Side-chain replacements in a nanobody against a Bacillus DUF2314 protein

The nanobody covered a mixed surface on its target, a DUF2314 domain-containing protein from Bacillus. On one side lay a helix and nearby loops bearing acidic and hydrophobic side chains, and on the other a stretch of strand with a phenylalanine and two glycines. All structures and binding effects described here were computed, and none is an experimental finding.

Target sequence: MTWYLDNVYELNKEAPYTFYLPSSEVLEKLKVGDLVKLIFVSKNEEEDGFNGERMWVEIIERNEKKFVGELSNEPYRLDLKIGDKISFGMENICGARRSRVSNAGA

Starting nanobody: QVQLVESGGGLVQSGDSLRLSCTASGRSISLSVMGWYRQAPGKRRELVADIRSNGITNYADSVKGRFTISRDNTKDTVYLQMNSLKPEDTAVYYCNAYDRVGSENYWGKGTQVTVSS

Structure prediction before any mutation:
């Protein structure tokens, strides 16, 4: 199954009051072990059209504004599994949280 | 919420051209991925073409070189120019809009295209 990551900067630019991004301060401080939320877009093989899923990815590498992470939840519609490696950039991140410091109540 | 209305279908002969239009109301299509699908009798609905908000297009192999998808966001309209039509292109053609913000699909009611030999 073919999929791609959506560009959240475009979505925020066009819908600034309904589609929010993490602050630049949060994005600058992202490190290995942190979780980020990405939007995976694919064609819907069972029900024509497109499928968009928001999934968590744990950062395992960072080089400035480029990241590699491991998928942290199992998707409903994609042929991906927990631990699969995902390459992404700042423009793909729609949410963030600290993995060990973000306790219950986040 | 979003309503899609197709037009431009009809009966034509093999080799003819048709231009389909799909106009959206209720919401701008500027962020949407727009597409055309078709369903012939007794077959599953299949992708014909889609076009991203930035204009990047994708076509089914069976229509490449003959069909052209385009969009006019100022009119909230997407088009399908169908050239060199064949009897195999006979189907109901449906407009689709994928809203990227809400991750939702919307569908028109379809327009019939019939190509006689």
């Amino acid at each position: 199954m073919t999929w791609y990551l959506d560009n959240v900067y475009e979505l925020n630019k066009e819908a600034p009051y309904t589609f929010y991004l993490p602050s630049s301060e949060v994005l600058e401080k992202l490190k290995v072990g942190d979780l980020v939320k990405l939007i995976f877009v694919s064609k819907n093989e069972e029900e024509d059209g497109f499928n968009g899923e928001r999934m968590w990815v744990e950062i395992i590498e960072r080089n400035e504004k480029k990241f590699v992470g491991e998928l942290s939840n199992e998707p409903y519609r994609l042929d991906l599994k927990i631990g699969d490696k995902i390459s992404f950039g700042m423009e793909n991140i729609c949410g963030a949280r600290r993995s060990r410091v973000s306790n219950a109540g986040a | 919420q979003v309503q899609l209305v197709e037009s431009g279908g009809g009966l034509v002969q093999s080799g003819d051209s048709l231009r389909l239009s799909c106009t959206a109301s209720g919401r701008s299509i500027s962020l949407s991925v727009m597409g055309w699908y078709r369903q012939a009798p007794g077959k599953r609905r299949e992708l014909v073409a889609d076009i991203r908000s930035n204009g990047i297009t994708n076509y089914a192999d069976s229509v490449k070189g003959r069909f052209t998808i385009s969009r006019d966001n100022t009119k909230d309209t997407v088009y399908l120019q169908m050239n060199s039509l064949k009897p195999e292109d006979t189907a109901v053609y449906y407009c689709n809009a994928y809203d990227r913000v809400g991750s939702e699909n919307y569908w028109g009611k379809g327009t019939q295209v019939t190509v006689s030999s």

Residues are numbered sequentially along each chain, without an antibody scheme. At the start, CDR3 spanned the site, with R100 at the target's D6, E10 and L11, V101 at its F19 and R54, and Y98, S103 and N105 along the strand. In CDR1, L31 met the helix and V33 met target F50, while framework Y37, R45 and W107 surrounded target D48. Each design was made from the template, meaning the best design up to that point.

The first replacement, N105Q in CDR3, gave about the same predicted affinity as the start. Glutamine kept the hydrogen bond to the backbone of target F50 and added others to target N51 and the D48 backbone. These brought no clear benefit, perhaps because a longer side chain costs more to hold still.

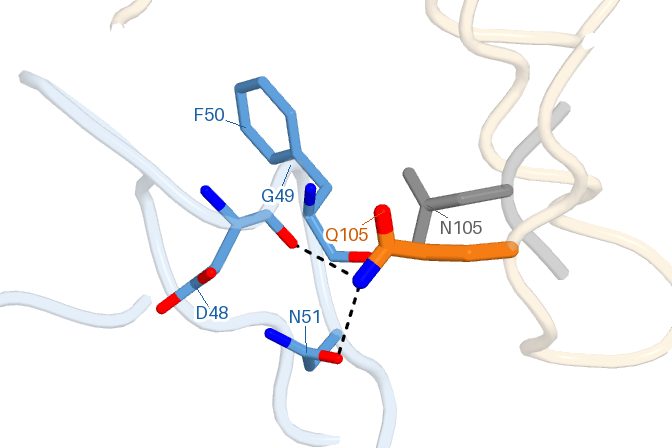
N105Q beside target D48, G49, F50 and N51, with the old side chain gray, the new one orange and target residues blue. These views use one predicted model apiece and draw its polar contacts as dashes; the description keeps to bonds found in a majority of the models.

With Y98S in CDR3, predicted affinity trailed far behind the template's. The tyrosine had rested against target F50, and with serine the binder could not be placed reliably. Serine was probably too small to replace that ring contact.

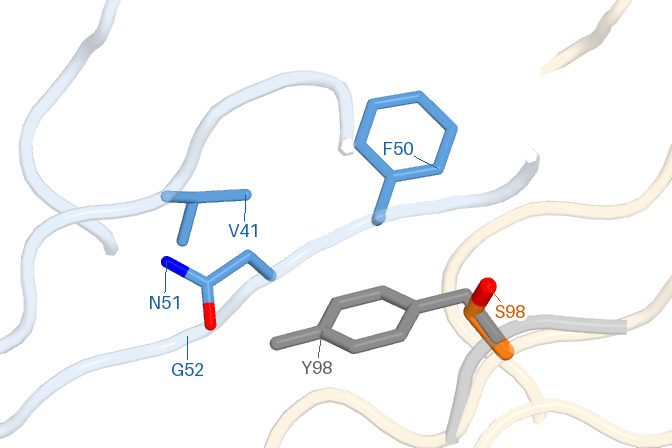
Y98S overlaid on the template's pose, near target V41, F50 and N51.

Y98K in the binder also greatly weakened modelled binding, leaving no dependable complex. Lysine has more reach than serine, but it would bring a charge and a flexible chain to target F50, where a flat ring had been.

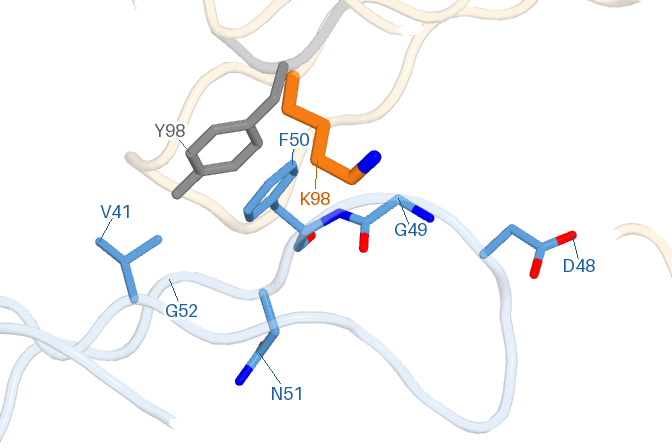
Y98K overlaid on the template's pose, near target V41, D48 and F50.

According to the model, S103Q in CDR3 probably enhanced recognition of the target. Serine had simply rested on target G52. Glutamine kept that contact and hydrogen-bonded to both the G52 backbone and target R54, so its extra reach likely helped. This design became the template.

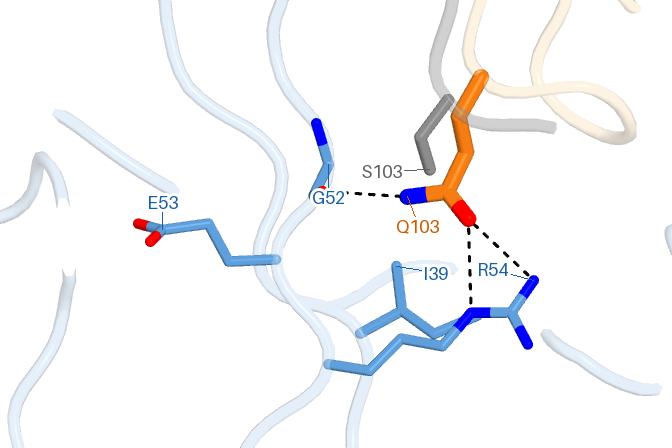
S103Q with target I39, G52, E53 and R54.

R52Y in CDR2 produced no real change in predicted affinity. Arginine had lain against target Y4, whereas tyrosine lay against target F50, and two hydrogen bonds to the target's backbone disappeared elsewhere. The trade appeared even, and arginine stayed.

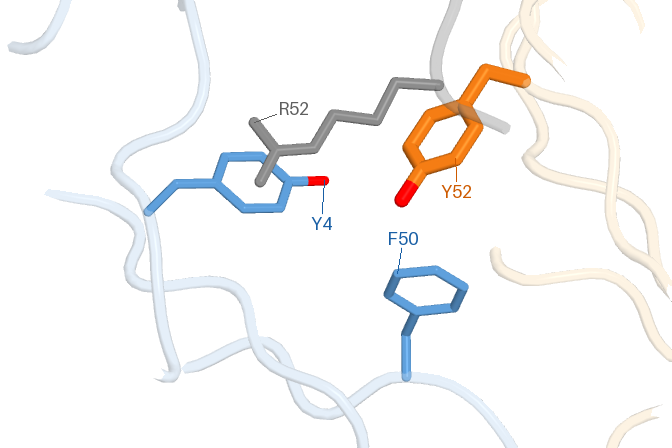
R52Y with target Y4 and F50.

The affinity computed for R100K fell below the template's. Lysine still formed salt bridges with target D6 and E10 and still touched L11, so the local contacts did not explain the drop well. Binder Q103 lost its hydrogen bond to target R54, and arginine's broad guanidinium group may also bridge two carboxylates better than a single amine can.

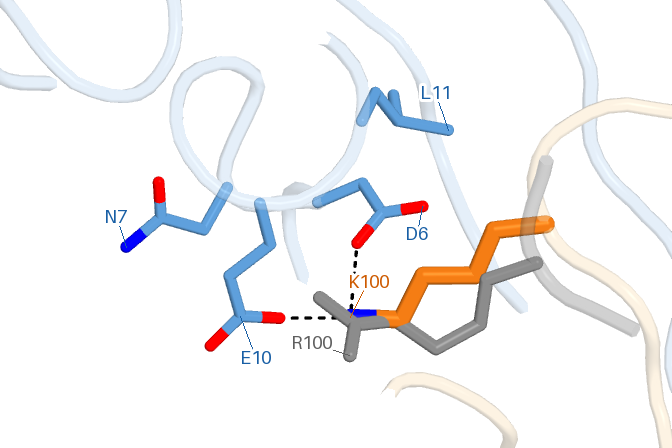
R100K with target D6, N7, E10 and L11.

Y98R sharply weakened predicted binding, and no trustworthy pose emerged. In this template the tyrosine both leaned on target F50 and hydrogen-bonded to the target's G52 backbone. Arginine's flat but charged tip was apparently no substitute for the ring.

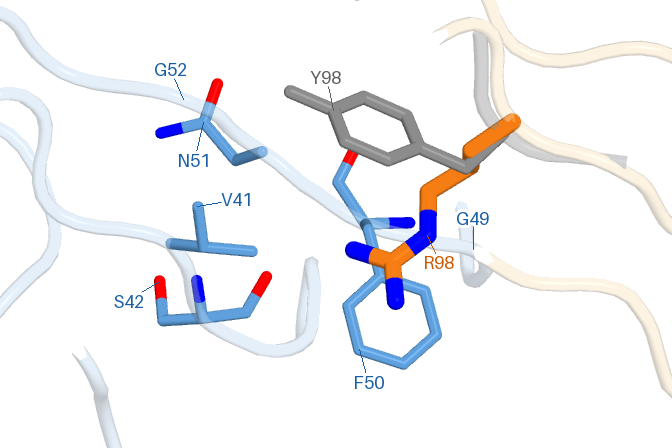
Y98R overlaid on the template's pose, near target V41, F50 and G52.

In the model, R100V severely impaired recognition, leaving the binder's position uncertain. Valine is short and neutral, so it could not reproduce the salt bridges to target D6 and E10, which probably anchored this side of the interface.

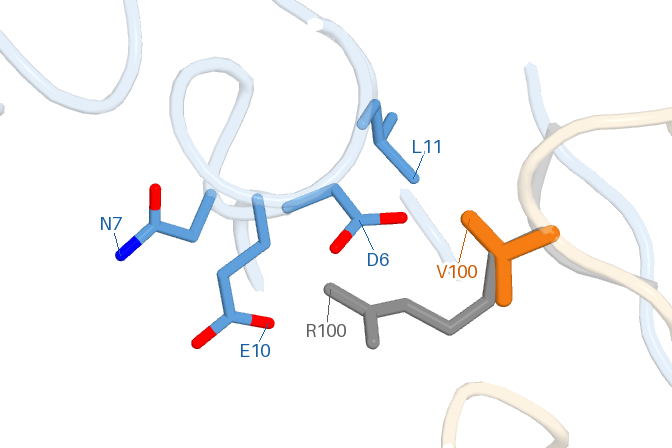
R100V overlaid on the template's pose, near target D6, E10 and L11.

Combining R52M, Y98I and R100I brought a large loss of predicted affinity and no reliable complex. The design removed the side chains that had met target Y4, F50 and the D6 and E10 pair. Losing either the ring or the salt bridges might have been enough, but their effects could not be separated.

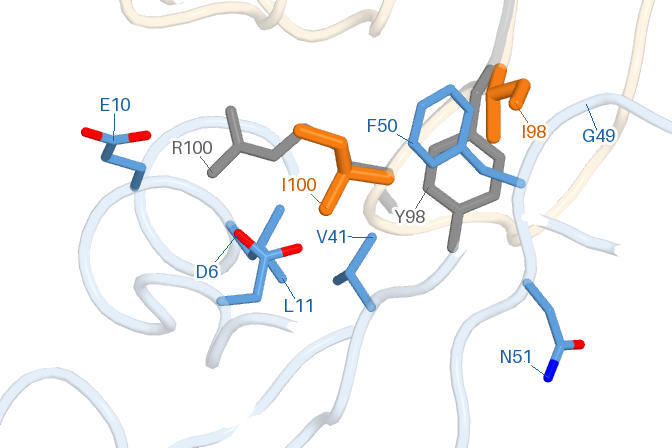
R100I and Y98I overlaid on the template's pose, near target D6, E10, L11 and F50.

The predicted affinity of R100W lay far below the template's. The binder adopted a different pose, in which tryptophan made no consistent contact with the target. Bulk apparently could not stand in for a positive charge beside target D6 and E10.

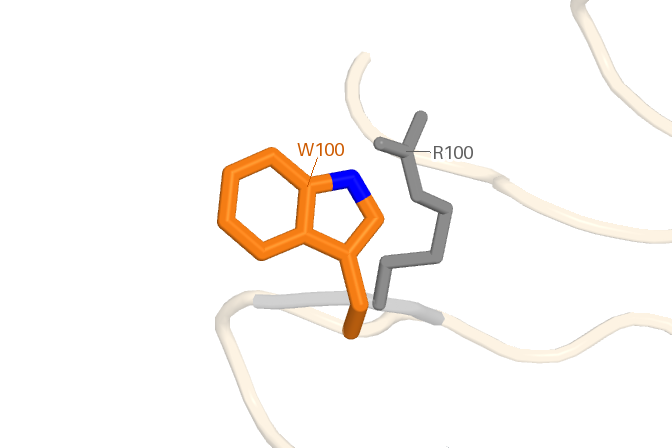
R100W with the template overlaid on the new pose and no target residue near enough to draw.

Together, Y98F, V101I and Q103F in CDR3 strengthened predicted binding. F98 gave up the tyrosine's hydrogen bond but kept a ring against target F50 and also met N51. Where V101 had only grazed the target in the template, I101 pressed on target F19 and made a backbone hydrogen bond to R54. F103 exchanged glutamine's hydrogen bonds for broad contact across target I39, G52, E53 and R54. Better nonpolar packing plausibly outweighed the lost polar bonds, although no single replacement could be credited. All three were carried into the new template.

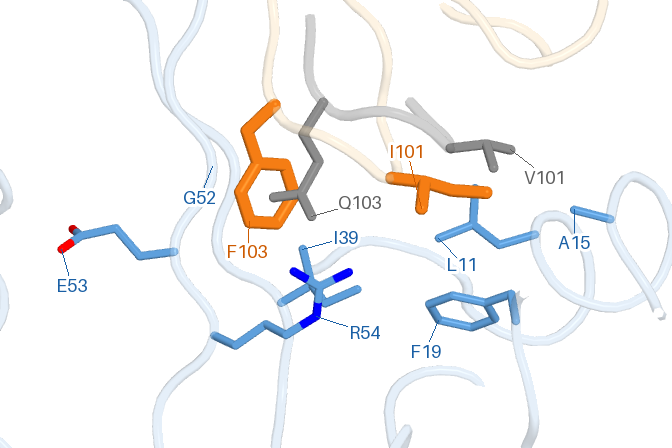
Q103F and V101I with target F19, I39, G52, E53 and R54.

D50Y in CDR2 probably left recognition intact, by the model's estimate. Aspartate and tyrosine each lay against target F50, and the larger side chain found no additional partner. The template kept its aspartate.

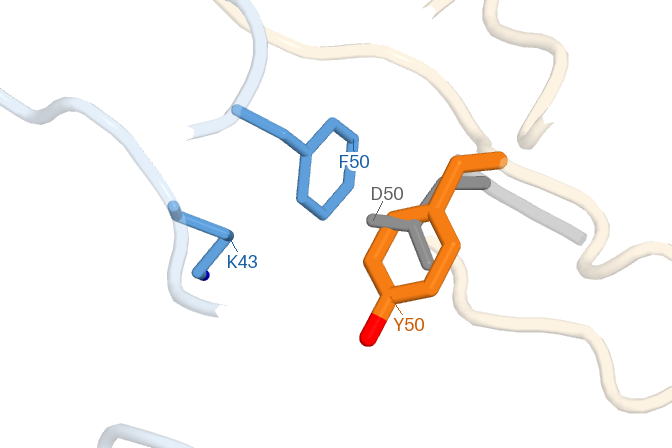
D50Y with target K43 and F50.

S30L in CDR1 yielded a gain in predicted affinity. Serine had scarcely reached E14 on the target's helix, while leucine settled against it, presumably along the glutamate's methylene groups. Binder L31 also gained contact with target A15, and binder I101 with target L11, suggesting a closer fit around the helix. L30 joined the template.

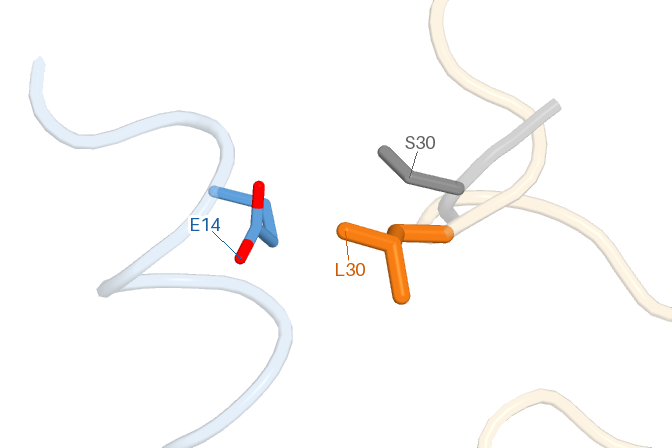
S30L with target E14.

The affinity expected from L30V trailed that of the new template. Valine still touched target E14, but those contacts with target A15 and L11 vanished, as did a hydrogen bond from binder S53 to target E10. The shorter, beta-branched side chain seemed unable to support the same fit.

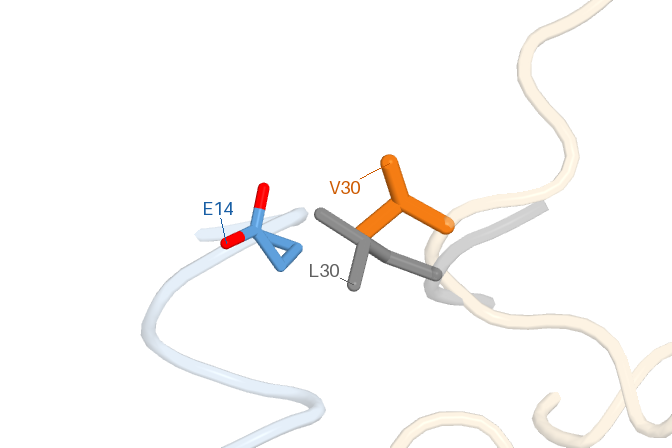
L30V with target E14.

N105M in the binder greatly weakened computed binding. Methionine stayed against target G49 but could not make asparagine's hydrogen bond to the target's F50 backbone. Binder R45 also lost its salt bridge and packing with target D48, and binder L30 came away from target E14. Since glutamine had been tolerated here, the side-chain amide was probably what mattered.

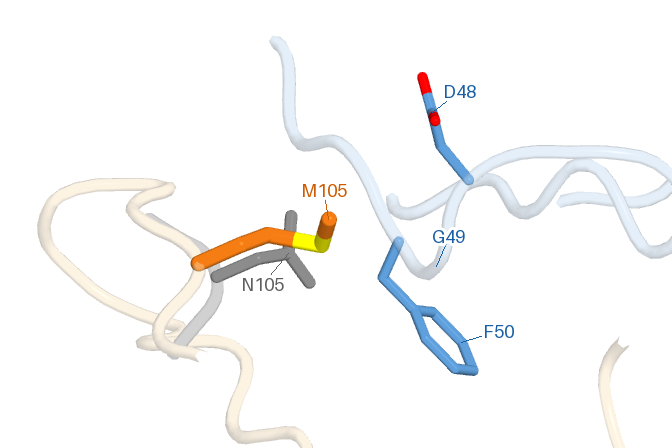
N105M with target D48, G49 and F50.

The model indicated that L30S, I101A and F103N together severely impaired recognition. S30 only brushed target E14, and A101 kept the backbone hydrogen bond to target R54 but lost L11 and F19. N103 hydrogen-bonded to target N51 and the G52 backbone while covering much less than the ring had. The new polar bonds apparently could not repay the combined loss of packing.

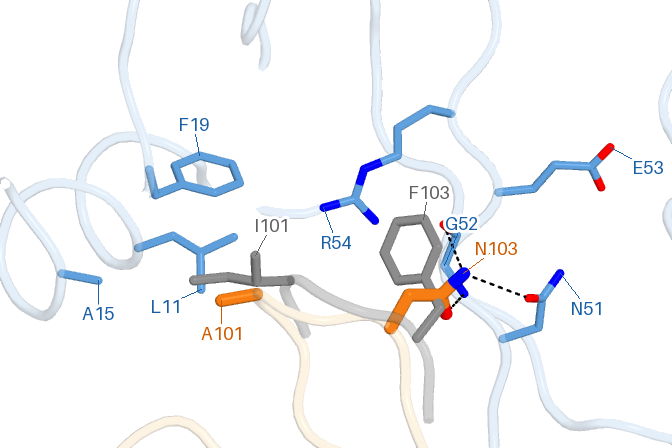
F103N and I101A with target L11, F19, N51, G52 and R54.

D50Q, N58D and I101N led to a large predicted loss of affinity, with no credible placement of the binder. In the template, D50 had touched target F50, N58 in CDR2 had skimmed target K43, and I101 had rested on target L11 and F19. Putting a polar asparagine against that hydrophobic pair was a plausible cause, though it was not tested alone.

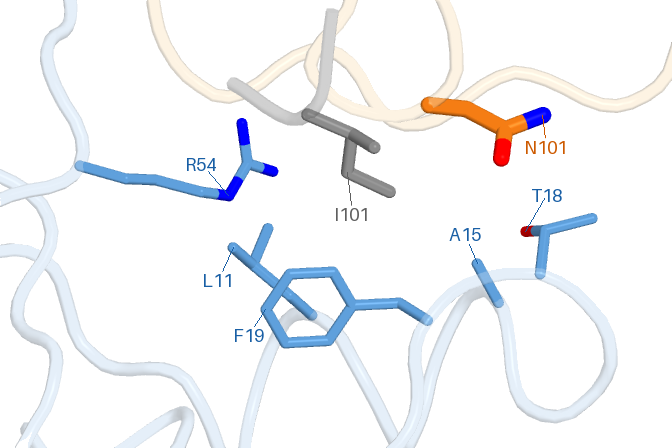
I101N overlaid on the template's pose, near target L11, A15, F19 and R54.

With F98H, F103H and N105V, predicted affinity fell far short of the template's, and the complex could not be modelled with confidence. Smaller, more polar rings replaced the phenylalanines that had covered target V41, F50 and I39, and valine removed the amide that bonded to the target's F50 backbone. Any of the three could have contributed.

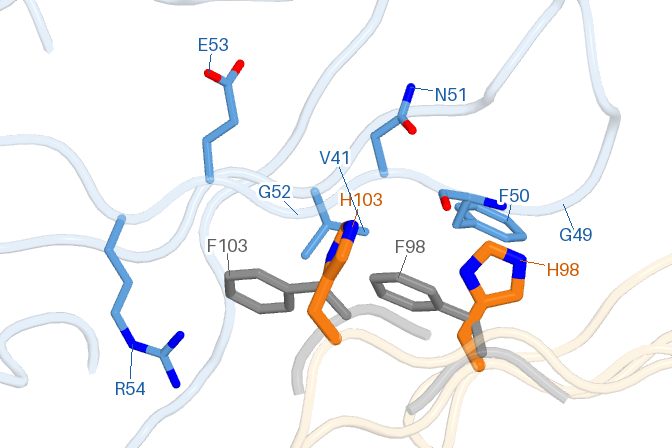
F103H and F98H overlaid on the template's pose, near target V41, F50, G52 and R54.

The best design overall carried S30L, Y98F, V101I and S103F, the last reached by way of glutamine. Its interface was modelled with confidence, and it was predicted to bind far better than the starting nanobody.

Final nanobody: QVQLVESGGGLVQSGDSLRLSCTASGRSILLSVMGWYRQAPGKRRELVADIRSNGITNYADSVKGRFTISRDNTKDTVYLQMNSLKPEDTAVYYCNAFDRIGFENYWGKGTQVTVSS

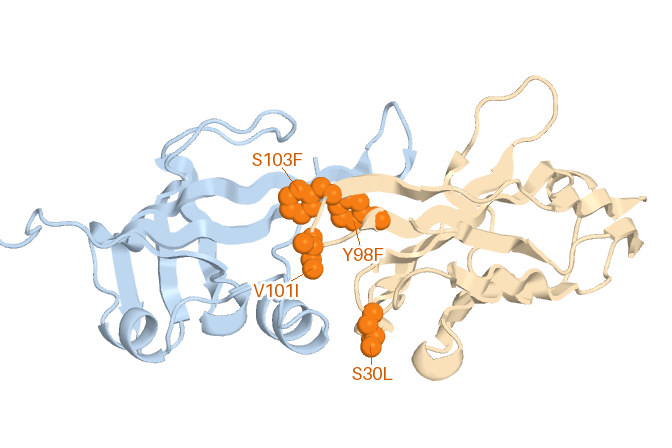
The whole final complex, with the target pale blue, the binder pale orange and the side chains that differ from the start as orange spheres.

Against this target, the predictions favored a CDR3 that combined hydrophobic packing with two polar anchors. One anchor was arginine at 100, facing target D6 and E10, where even lysine fell short. The other was an amide at 105, asparagine or glutamine, bonded to the target's F50 backbone. The preferred packing came from tyrosine or phenylalanine at 98 against target F50, isoleucine at 101 against target L11 and F19, and phenylalanine at 103 over target I39 and G52 to R54, although the last two were only tested in combinations.

Outside CDR3, the predictions favored leucine at 30 against the helix, and the best design retained framework Y37, R45 and W107 around target D48. Binder positions 50 and 52 each accepted tyrosine without benefit. The changes to avoid were small or charged residues at 98, neutral ones at 100, loss of the amide at 105 and, on the evidence of combined replacements, small or polar residues in place of I101 and F103.